# Reading the interface between a minibinder and an FBD domain-containing protein

A histidine, the only one in the binding site, sits on a short strand of our target, an FBD domain-containing protein from Brassicaceae. The site runs from the target's N-terminal loop along this strand and into a helix.

Target sequence: MSNIKSLHLSPDSLEVFYFCCDSLPVLNKLLNLSIESDEEKGWQVMPRLLNNSPNLQTLVIKGLVHRVTDKCGDACACICEKERETLCCLSKCRVKVLEISGYGGSRGELKQMRHFLGKLECLEAVRVCVEEDSNYLRANLMTLPRVSSKCDIRFI

Starting minibinder, 64 residues: MTEFELKLYTEGRRAIAVIRPIDEDVDEEAIREFIEEVNRILRKLKLDAEIIFEYGDKTLRIRV

Predicted starting complex, target first:
């Protein structure tokens, strides 16, 4: 039983957890998960992290750009639907708050945001860090469909 | 009950695990148990690790 309430993982530590740990403990008390992304580091651990964190409330992602692999499951929008079906994590995720920083507005980042908003059924708040005069980025995000009817998107 | 924030940073085989209690009231036995849990995780990951425990303005450094 883990007493971790808030967990932050650097890009390398995400891969260390995936490649060097055969199984993750169930993180029953984890409320806040924060990850940093790097374009050369994968998200292969994300399905295990999310599935082993049943009480997670807040997910903070510092950068959406990461190395796409076939092991990211449905956490990554760039994997084909068949491969995503084998590693379901987002459809069961009851996260209420999603915070994104480092958003640059690329097509891949927008696709990933569309994927999160389309899968995270319990979202109440989405917070996106954008530069002050990024009206196009804000408009593109505000038009995305949201599976959660109570999801409110704010820019910080 | 004492709950903790854990931040894990790795570079190659080296790691820094920063631990901070969330609550103002600190239970010493809970701290020891949590540090032991982090030690077990770091050993399982086979990292050359340092644990940095932060409480207020105090810092404790432990090598794993």
């Amino acid at each position: 039983m883990s007493n971790i309430k808030s967990l932050h993982l650097s890009p390398d530590s995400l891969e260390v957890f995936y490649f060097c740990c055969d199984s993750l403990p169930v993180l029953n008390k984890l409320l806040n998960l924060s990850i940093e992304s790097d374009e050369e580091k994968g998200w292969q651990v994300m399905p295990r992290l999310l599935n082993n964190s049943p009480n997670l409330q807040t997910l903070v992602i510092k950068g959406l750009v990461h190395r796409v692999t076939d092991k990211c499951g449905d956490a990554c929008a760039c994997i084909c639907e068949k491969e995503r079906e084998t590693l379901c994590c987002l459809s069961k995720c009851r996260v209420k708050v999603l915070e994104i920083s480092g958003y640059g507005g690329s097509r891949g980042e927008l696709k990933q945001m569309r994927h999160f908003l389309g899968k995270l059924e319990c979202l109440e708040a989405v917070r996106v860090c954008v530069e002050e005069d990024s009206n196009y980025l804000r408009a593109n995000l505000m038009t995305l469909p949201r599976v959660s009817s109570k999801c409110d998107i704010r820019f910080i | 009950m004492t709950e903790f924030e854990l931040k894990l940073y790795t570079e190659g085989r080296r790691a820094i695990a920063v631990i901070r209690p969330i609550d103002e009231d600190v239970d010493e036995e809970a701290i020891r148990e949590f540090i032991e849990e982090v030690n077990r995780i770091l050993r399982k990951l086979k990292l050359d690790a340092e644990i940095i425990f932060e409480y207020g303005d105090k810092t404790l450094r432990i090598r794993v």

All structures here are computer models, and all effects on binding are predicted from them rather than measured.

The binder's first strand pairs with the target's strand through backbone hydrogen bonds, while its first helix lies against the target's N-terminus and helix. Each candidate mutates the running best, which is initially the starting design.

## 1. Phe4Asn

With Phe4Asn in place, the binder is predicted to fall far short of the running best. Near the start of the pairing strand, the binder's Phe4 makes backbone hydrogen bonds with target Asn3, Lys5 and Ser6. Asparagine loses the bond to Asn3, and the binder's distant Thr10 loses its bond to target Ser10. Since the backbone makes these bonds, the ring probably helps indirectly, by holding the strand in position.

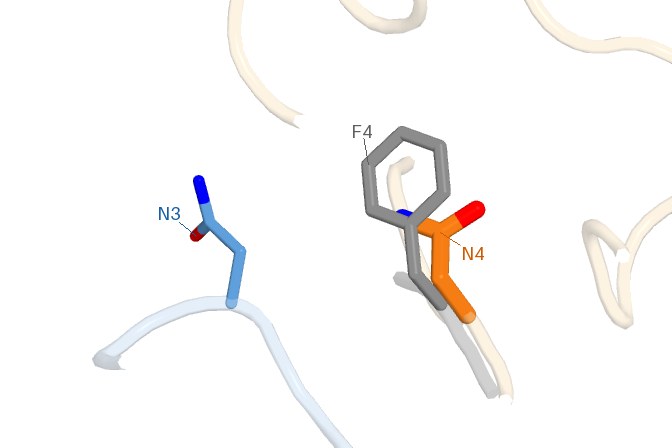
Phe4Asn beside target Asn3, with the old side chain in gray, the new one in orange and target residues in blue. Each close-up shows one of several predicted models, with close polar atoms joined by dashes; only those that persist from model to model count as bonds in the text.

## 2. Leu6Val

The predicted affinity of the Leu6Val variant comes out behind the running best. Mid-strand, valine keeps leucine's packing on target Ile4 and Leu7 and its backbone bonds to target Ser6 and His8. The binder's helix trades contact with target Ser2 for target Met1. These contacts do not explain the loss, though the shorter valine may fill the greasy space less completely.

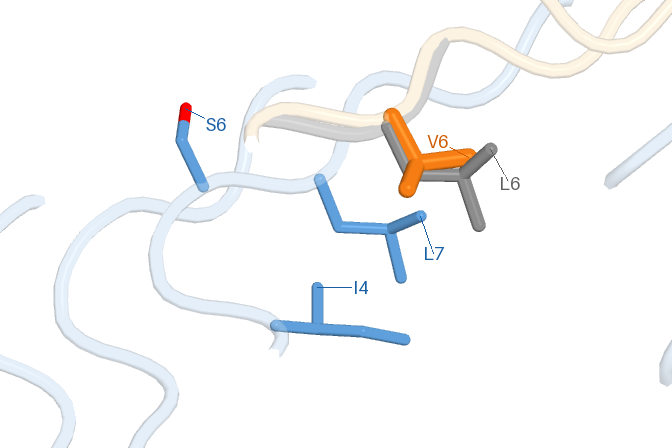
Leu6Val with target Ile4, Ser6 and Leu7.

## 3. Tyr9Thr

If Tyr9Thr is engineered into this binder, the target is expected to find it a looser partner. Tyrosine on the pairing strand lies against target His8, whereas threonine touches target Ser10 instead. The binder's Glu5 picks up a hydrogen bond to that histidine, and its Gly12 one to target Asp12, but these apparently cannot replace a broad aromatic contact.

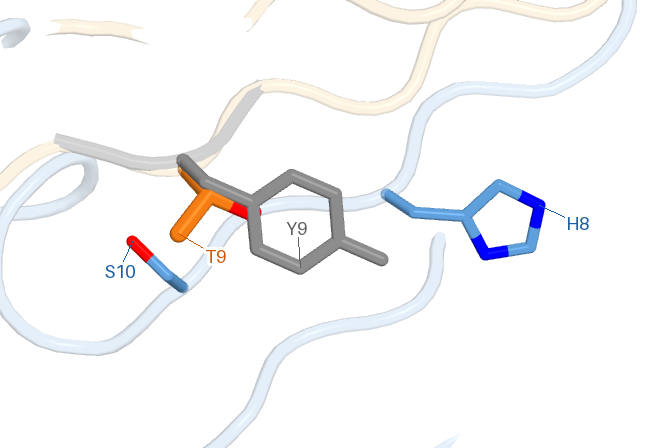
Tyr9Thr with target His8 and Ser10.

## 4. Thr10Asn

Thr10Asn seems to hurt predicted binding. At the strand's far end, threonine hydrogen-bonds to target Ser10 and Ser13 and packs on Ser13 and Val16. Asparagine still bonds to Ser13 and reaches target Asp12, but gives up Ser10, and the binder's Phe4 and Leu45 also lose contacts. Threonine branches at its beta carbon, a shape that favors strands, and asparagine may support this stretch less well.

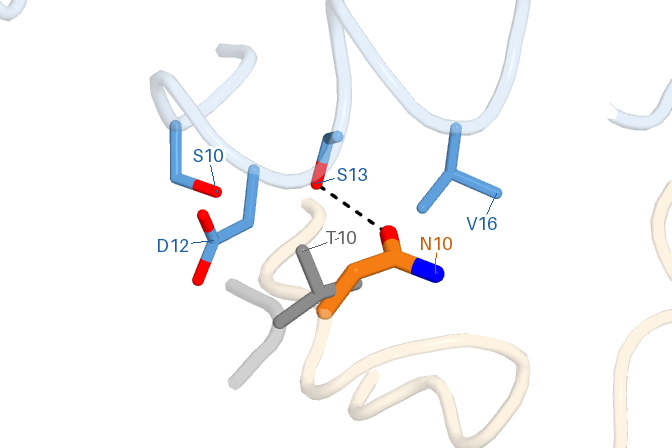
Thr10Asn with target Ser10, Asp12, Ser13 and Val16.

## 5. Leu45Met and Leu47Gly

Here is what Leu45Met and Leu47Gly do together: they lower predicted affinity. On the binder's helix, Leu45 covers target Val16, Phe17, Cys20 and Cys21, and Leu47 in the following loop also touches Val16. Methionine keeps only Val16, glycine makes no lasting contact, and several strand contacts disappear. Uncovering this hydrophobic patch is a likely cost, though we cannot apportion it between the mutations.

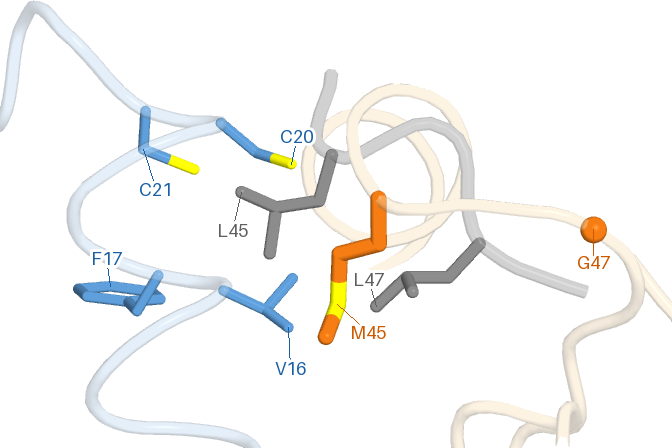
Leu45Met and Leu47Gly with target Val16, Phe17, Cys20 and Cys21.

## 6. Glu3Lys

When Glu3Lys is introduced, the modelled complex is weaker. Glu3, in the loop just before the binder's strand, forms a salt bridge with target Lys5. Lysine still touches that residue, but loses the bridge and brings a positive charge close to target Lys29. Swapping attraction for repulsion plausibly explains the result.

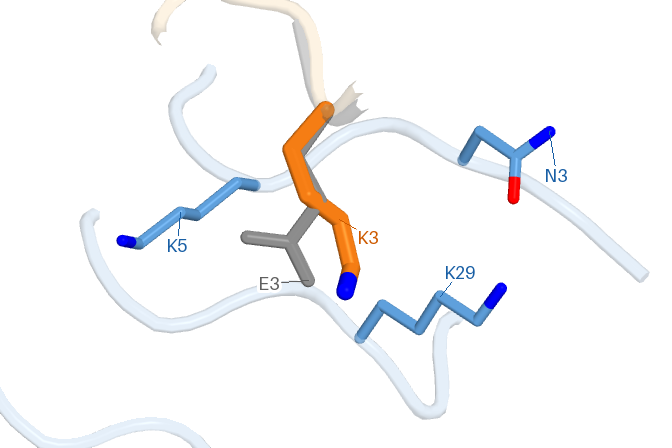
Glu3Lys with target Asn3, Lys5 and Lys29.

## 7. Leu8Met and Glu11Asp

With Leu8Met and Glu11Asp in place, the binder is predicted to underperform the running best. From the pairing strand, Leu8 packs against target Leu9, Ser13 and Phe17. Methionine keeps the strand pairing but loses the packing on Ser13 and a hydrogen bond to target Ser10. Binder position 11 only grazes target Asp12 with either acid. A poorer fit of the flexible methionine is the likelier cause, although it is not tested alone.

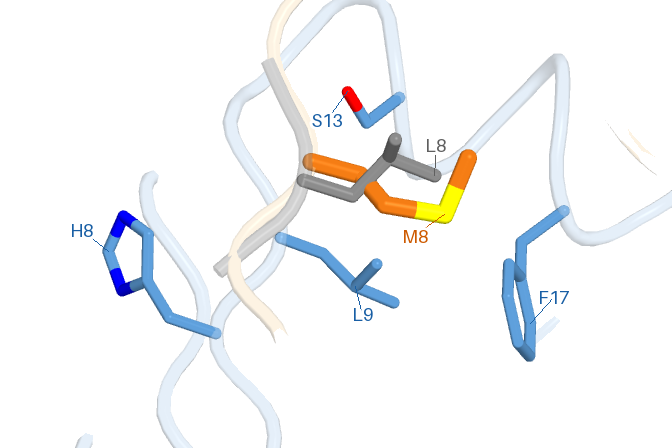
Leu8Met with target His8, Leu9, Ser13 and Phe17.

## 8. Glu5Gln and Tyr9Gln

The computed affinity of the variant with Glu5Gln and Tyr9Gln trails the running best. Both mutations lie on the pairing strand. Gln5 packs on target Ser6 as glutamate does, while Gln9 leaves target His8 for Ser10. This echoes Tyr9Thr and points toward the missing ring, without clearing Glu5Gln.

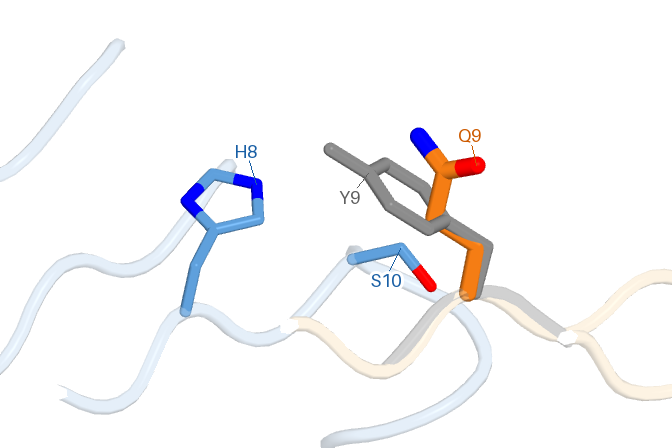
Tyr9Gln with target His8 and Ser10.

## 9. Leu8Gln and Gly12Asn

If Leu8Gln and Gly12Asn are built in, the target is predicted to find the binder a far looser partner. No reliable bound arrangement emerges, so we can only reason from the old contacts. Glutamine would place a polar amide against target Leu9 and Phe17. The binder's loop residue Gly12 scarcely meets target Asp12, but replacing it could also strain the loop.

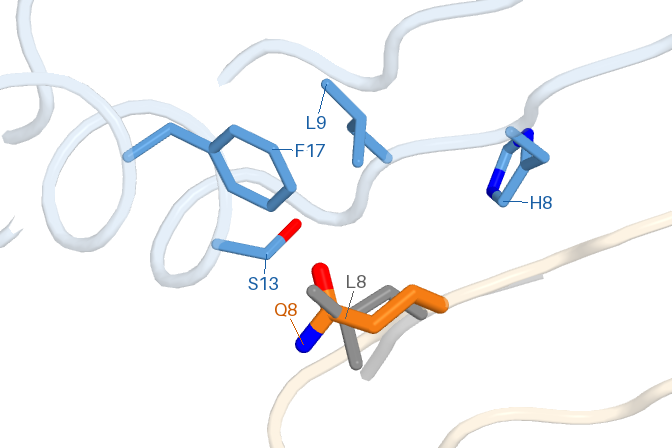
Leu8Gln laid onto the earlier design's pose, with target His8, Leu9, Ser13 and Phe17.

## 10. Glu3Tyr and Leu8Asn

Glu3Tyr with Leu8Asn seems to hurt predicted binding badly, and the position of the binder becomes uncertain. Tyrosine cannot make the salt bridge to target Lys5, and asparagine is short and polar where leucine meets target Leu9 and Phe17. Either change could contribute.

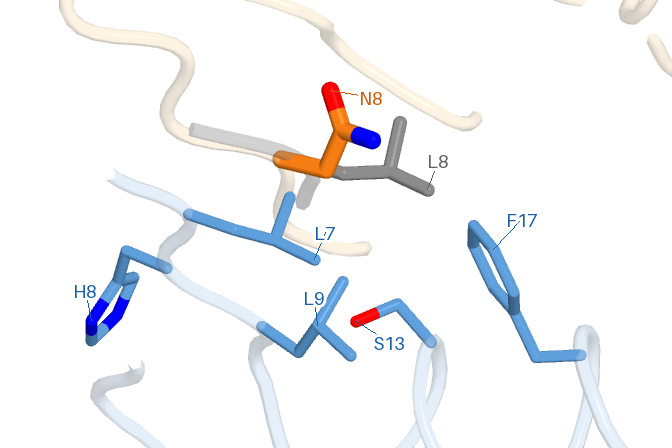
Leu8Asn laid onto the earlier design's pose, with target Leu7, His8, Leu9, Ser13 and Phe17.

## 11. Leu8Arg

Leu8Arg sharply lowers predicted affinity, again leaving no trustworthy model of the complex. This mutation comes alone, so it shows that binder position 8 is sensitive in its own right. A long, charged side chain probably cannot settle into leucine's largely nonpolar space beside target Leu9 and Phe17.

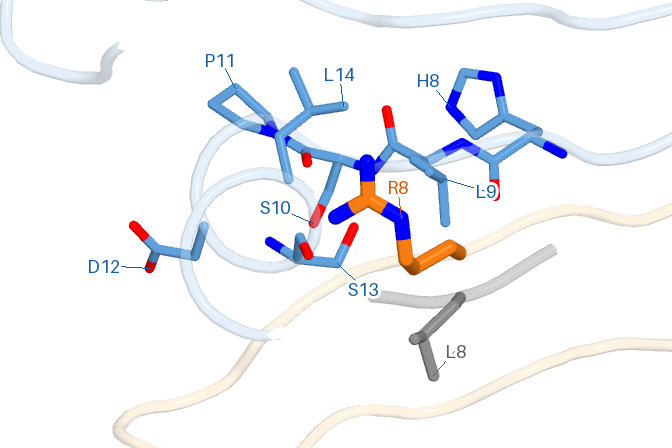
Leu8Arg laid onto the earlier design's pose, with the target stretch from His8 to Leu14.

## 12. Phe4Leu and Lys7Leu

When Phe4Leu and Lys7Leu are introduced, the predicted complex is much weaker. The binder cannot be placed with confidence. Its strand loses both the ring near target Asn3 and the lysine that packs on target His8. The result fits a need for phenylalanine at position 4, but Lys7Leu may share the responsibility.

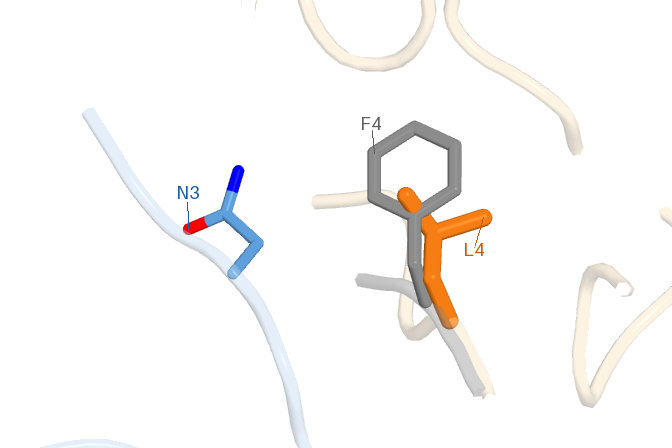
Phe4Leu beside target Asn3.

## 13. Glu5Gln and Tyr9Ser

With Glu5Gln and Tyr9Ser in place, the binder is expected to perform far below the running best. Gln5 again keeps target Ser6, while Ser9 loses target His8 and only brushes Ser10. The binder's Phe4 and Leu47 also lose contacts. Candidate 8 differs only at position 9 and suffers less, suggesting that tiny serine is an even poorer substitute for tyrosine than glutamine.

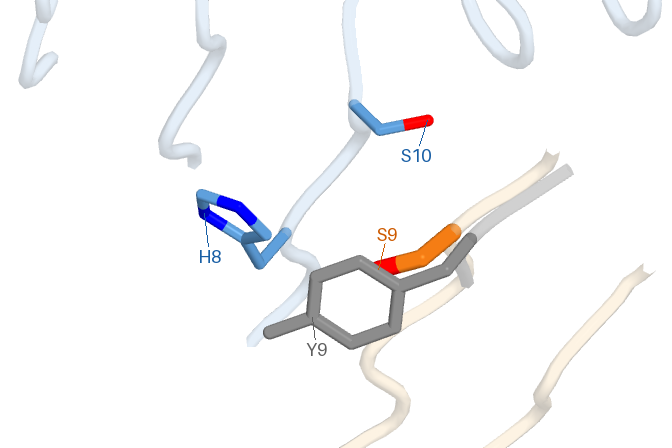
Tyr9Ser with target His8 and Ser10.

## 14. Leu6Gln

The modelled affinity of the Leu6Gln variant comes out far behind the running best, with no dependable docking. Glutamine would bury a polar group where leucine meets target Ile4 and Leu7. Taken with Leu6Val, this suggests that the position needs both hydrophobic character and leucine's reach.

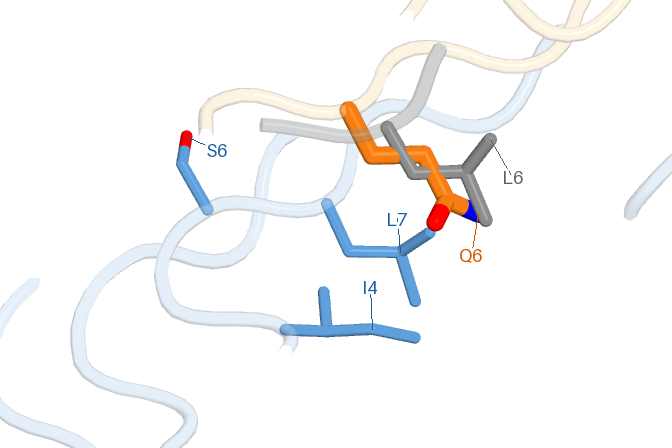
Leu6Gln laid onto the earlier design's pose, with target Ile4, Ser6 and Leu7.

## 15. Thr10Ile

If Thr10Ile is engineered in, the target is expected to find the binder a tighter partner. Isoleucine gives up threonine's hydrogen bond to target Ser13, keeps the backbone bond to Ser10, and packs on target Asp12, Ser13 and Val16. Unlike asparagine, it retains beta branching and adds nonpolar surface, which may outweigh the contacts lost at binder Phe34, Leu45 and Leu47. This candidate becomes the running best.

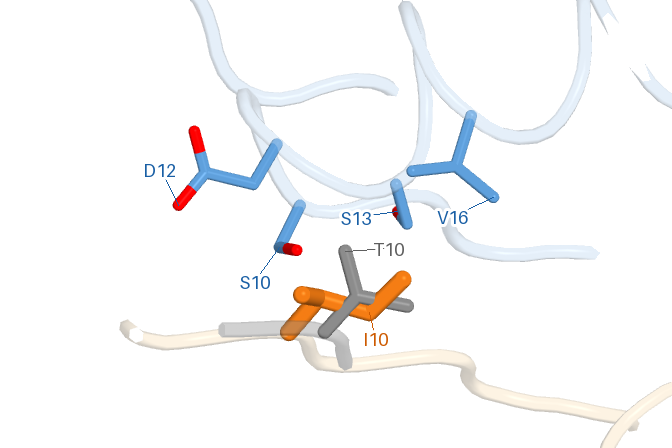
Thr10Ile with target Ser10, Asp12, Ser13 and Val16.

## 16. Glu5Tyr and Glu37Trp

Glu5Tyr with Glu37Trp seems to do great harm to predicted binding. On the strand, Tyr5 moves from target Ser6 to His8. On the helix, Glu37 hardly reaches target Met1, whereas tryptophan presses on target Ile4 and Pro25. The binder shifts, its Leu8 loses packing on target Leu9 and pairing with Ser10, and its Tyr9 leaves His8. The added bulk appears to win new contacts at the expense of central ones.

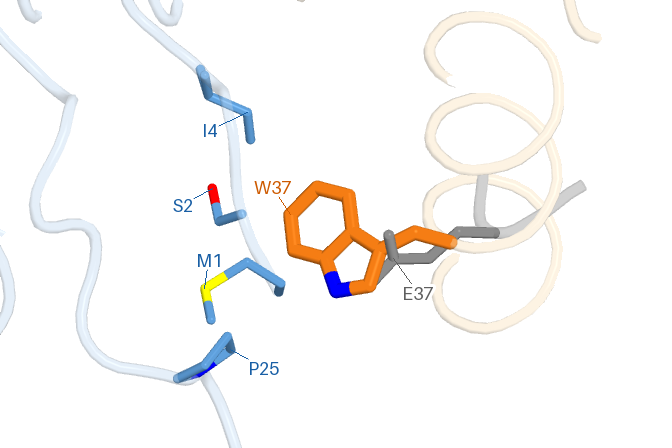
Glu37Trp with target Met1, Ser2, Ile4 and Pro25.

## 17. Glu5Arg and Leu8Tyr

Together, Glu5Arg and Leu8Tyr greatly lower computed affinity, and no convincing complex forms. Arginine reverses the charge beside target Ser6, while tyrosine may be too bulky for leucine's place against target Leu9 and Ser13. Their effects cannot be separated.

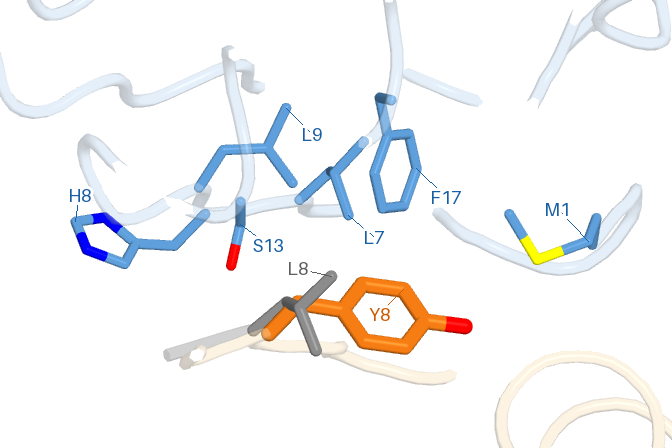
Leu8Tyr laid onto the earlier design's pose, with target Met1, Leu7, His8, Leu9, Ser13 and Phe17.

## 18. Glu37Ser and Ile41Phe

When Glu37Ser and Ile41Phe are introduced, the predicted complex is tighter. Both sit on the binder's helix. Ser37, like glutamate, only skims target Met1. Ile41 has no persistent target contact, but phenylalanine reaches target Met1 and Phe17. The binder's Phe34 and Val38 also close on that methionine, and its Leu45 regains target Cys20. The ring plausibly completes a hydrophobic cluster, although serine may help by making room. Both mutations join Thr10Ile in the running best.

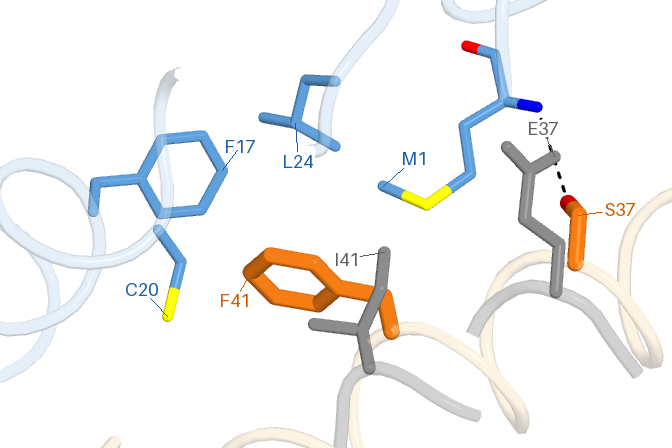
Ile41Phe and Glu37Ser with target Met1, Phe17, Cys20 and Leu24.

## 19. Met1Ser and Thr59Ile

With Met1Ser and Thr59Ile in place, the binder is predicted to roughly match the running best. The binder's N-terminal Met1 makes only a glancing contact with target Lys29, which serine loses. Position 59, on its fourth strand, stays clear of the target with either residue. Little changes at the interface, and neither mutation is carried forward.

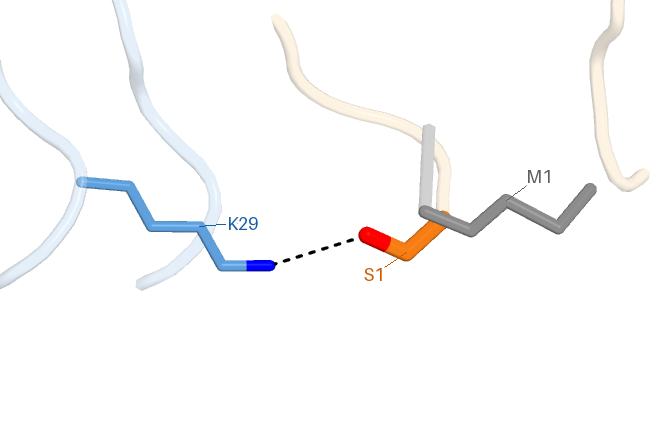
Met1Ser beside target Lys29.

## The best design

Candidate 18, carrying Thr10Ile, Glu37Ser and Ile41Phe, is the best overall. It is predicted to bind far better than the starting design, and its interface is modelled with confidence.

Final sequence: MTEFELKLYIEGRRAIAVIRPIDEDVDEEAIREFIESVNRFLRKLKLDAEIIFEYGDKTLRIRV

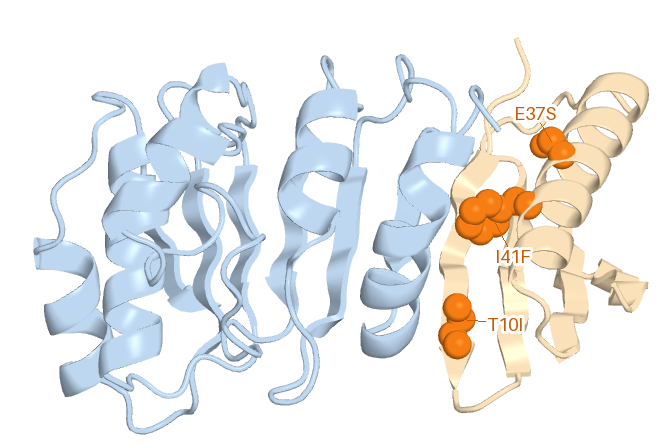
The whole final complex, with the target in pale blue, the binder in pale orange and side chains that differ from the start as orange spheres.

## What this target wants from a binder

The predictions favor a binder strand that pairs with the target from Asn3 to Ser10, supported by well-fitted side chains. Leucine is preferred at binder position 6, against target Ile4 and Leu7, and at position 8, against target Leu9 and Phe17. Phenylalanine suits position 4, tyrosine at 9 covers target His8, and the branched, nonpolar isoleucine at 10 meets target Val16. Glutamate at 3 complements target Lys5.

On the binder's helix, the models favor hydrophobic cover for target Met1, Phe17, Val16 and Cys20. Phe34, Val38, Phe41 and Leu45 supply it, with the evidence for Phe41 tied to its partner mutation, Glu37Ser.

The predictions argue most strongly against polar or charged residues at binder positions 6 and 8, and against losing the rings at 4 and 9. They also disfavor a positive charge at 3, trimming the cover at 45 and 47 together, and adding large aromatics at both 5 and 37, which displaces the binder.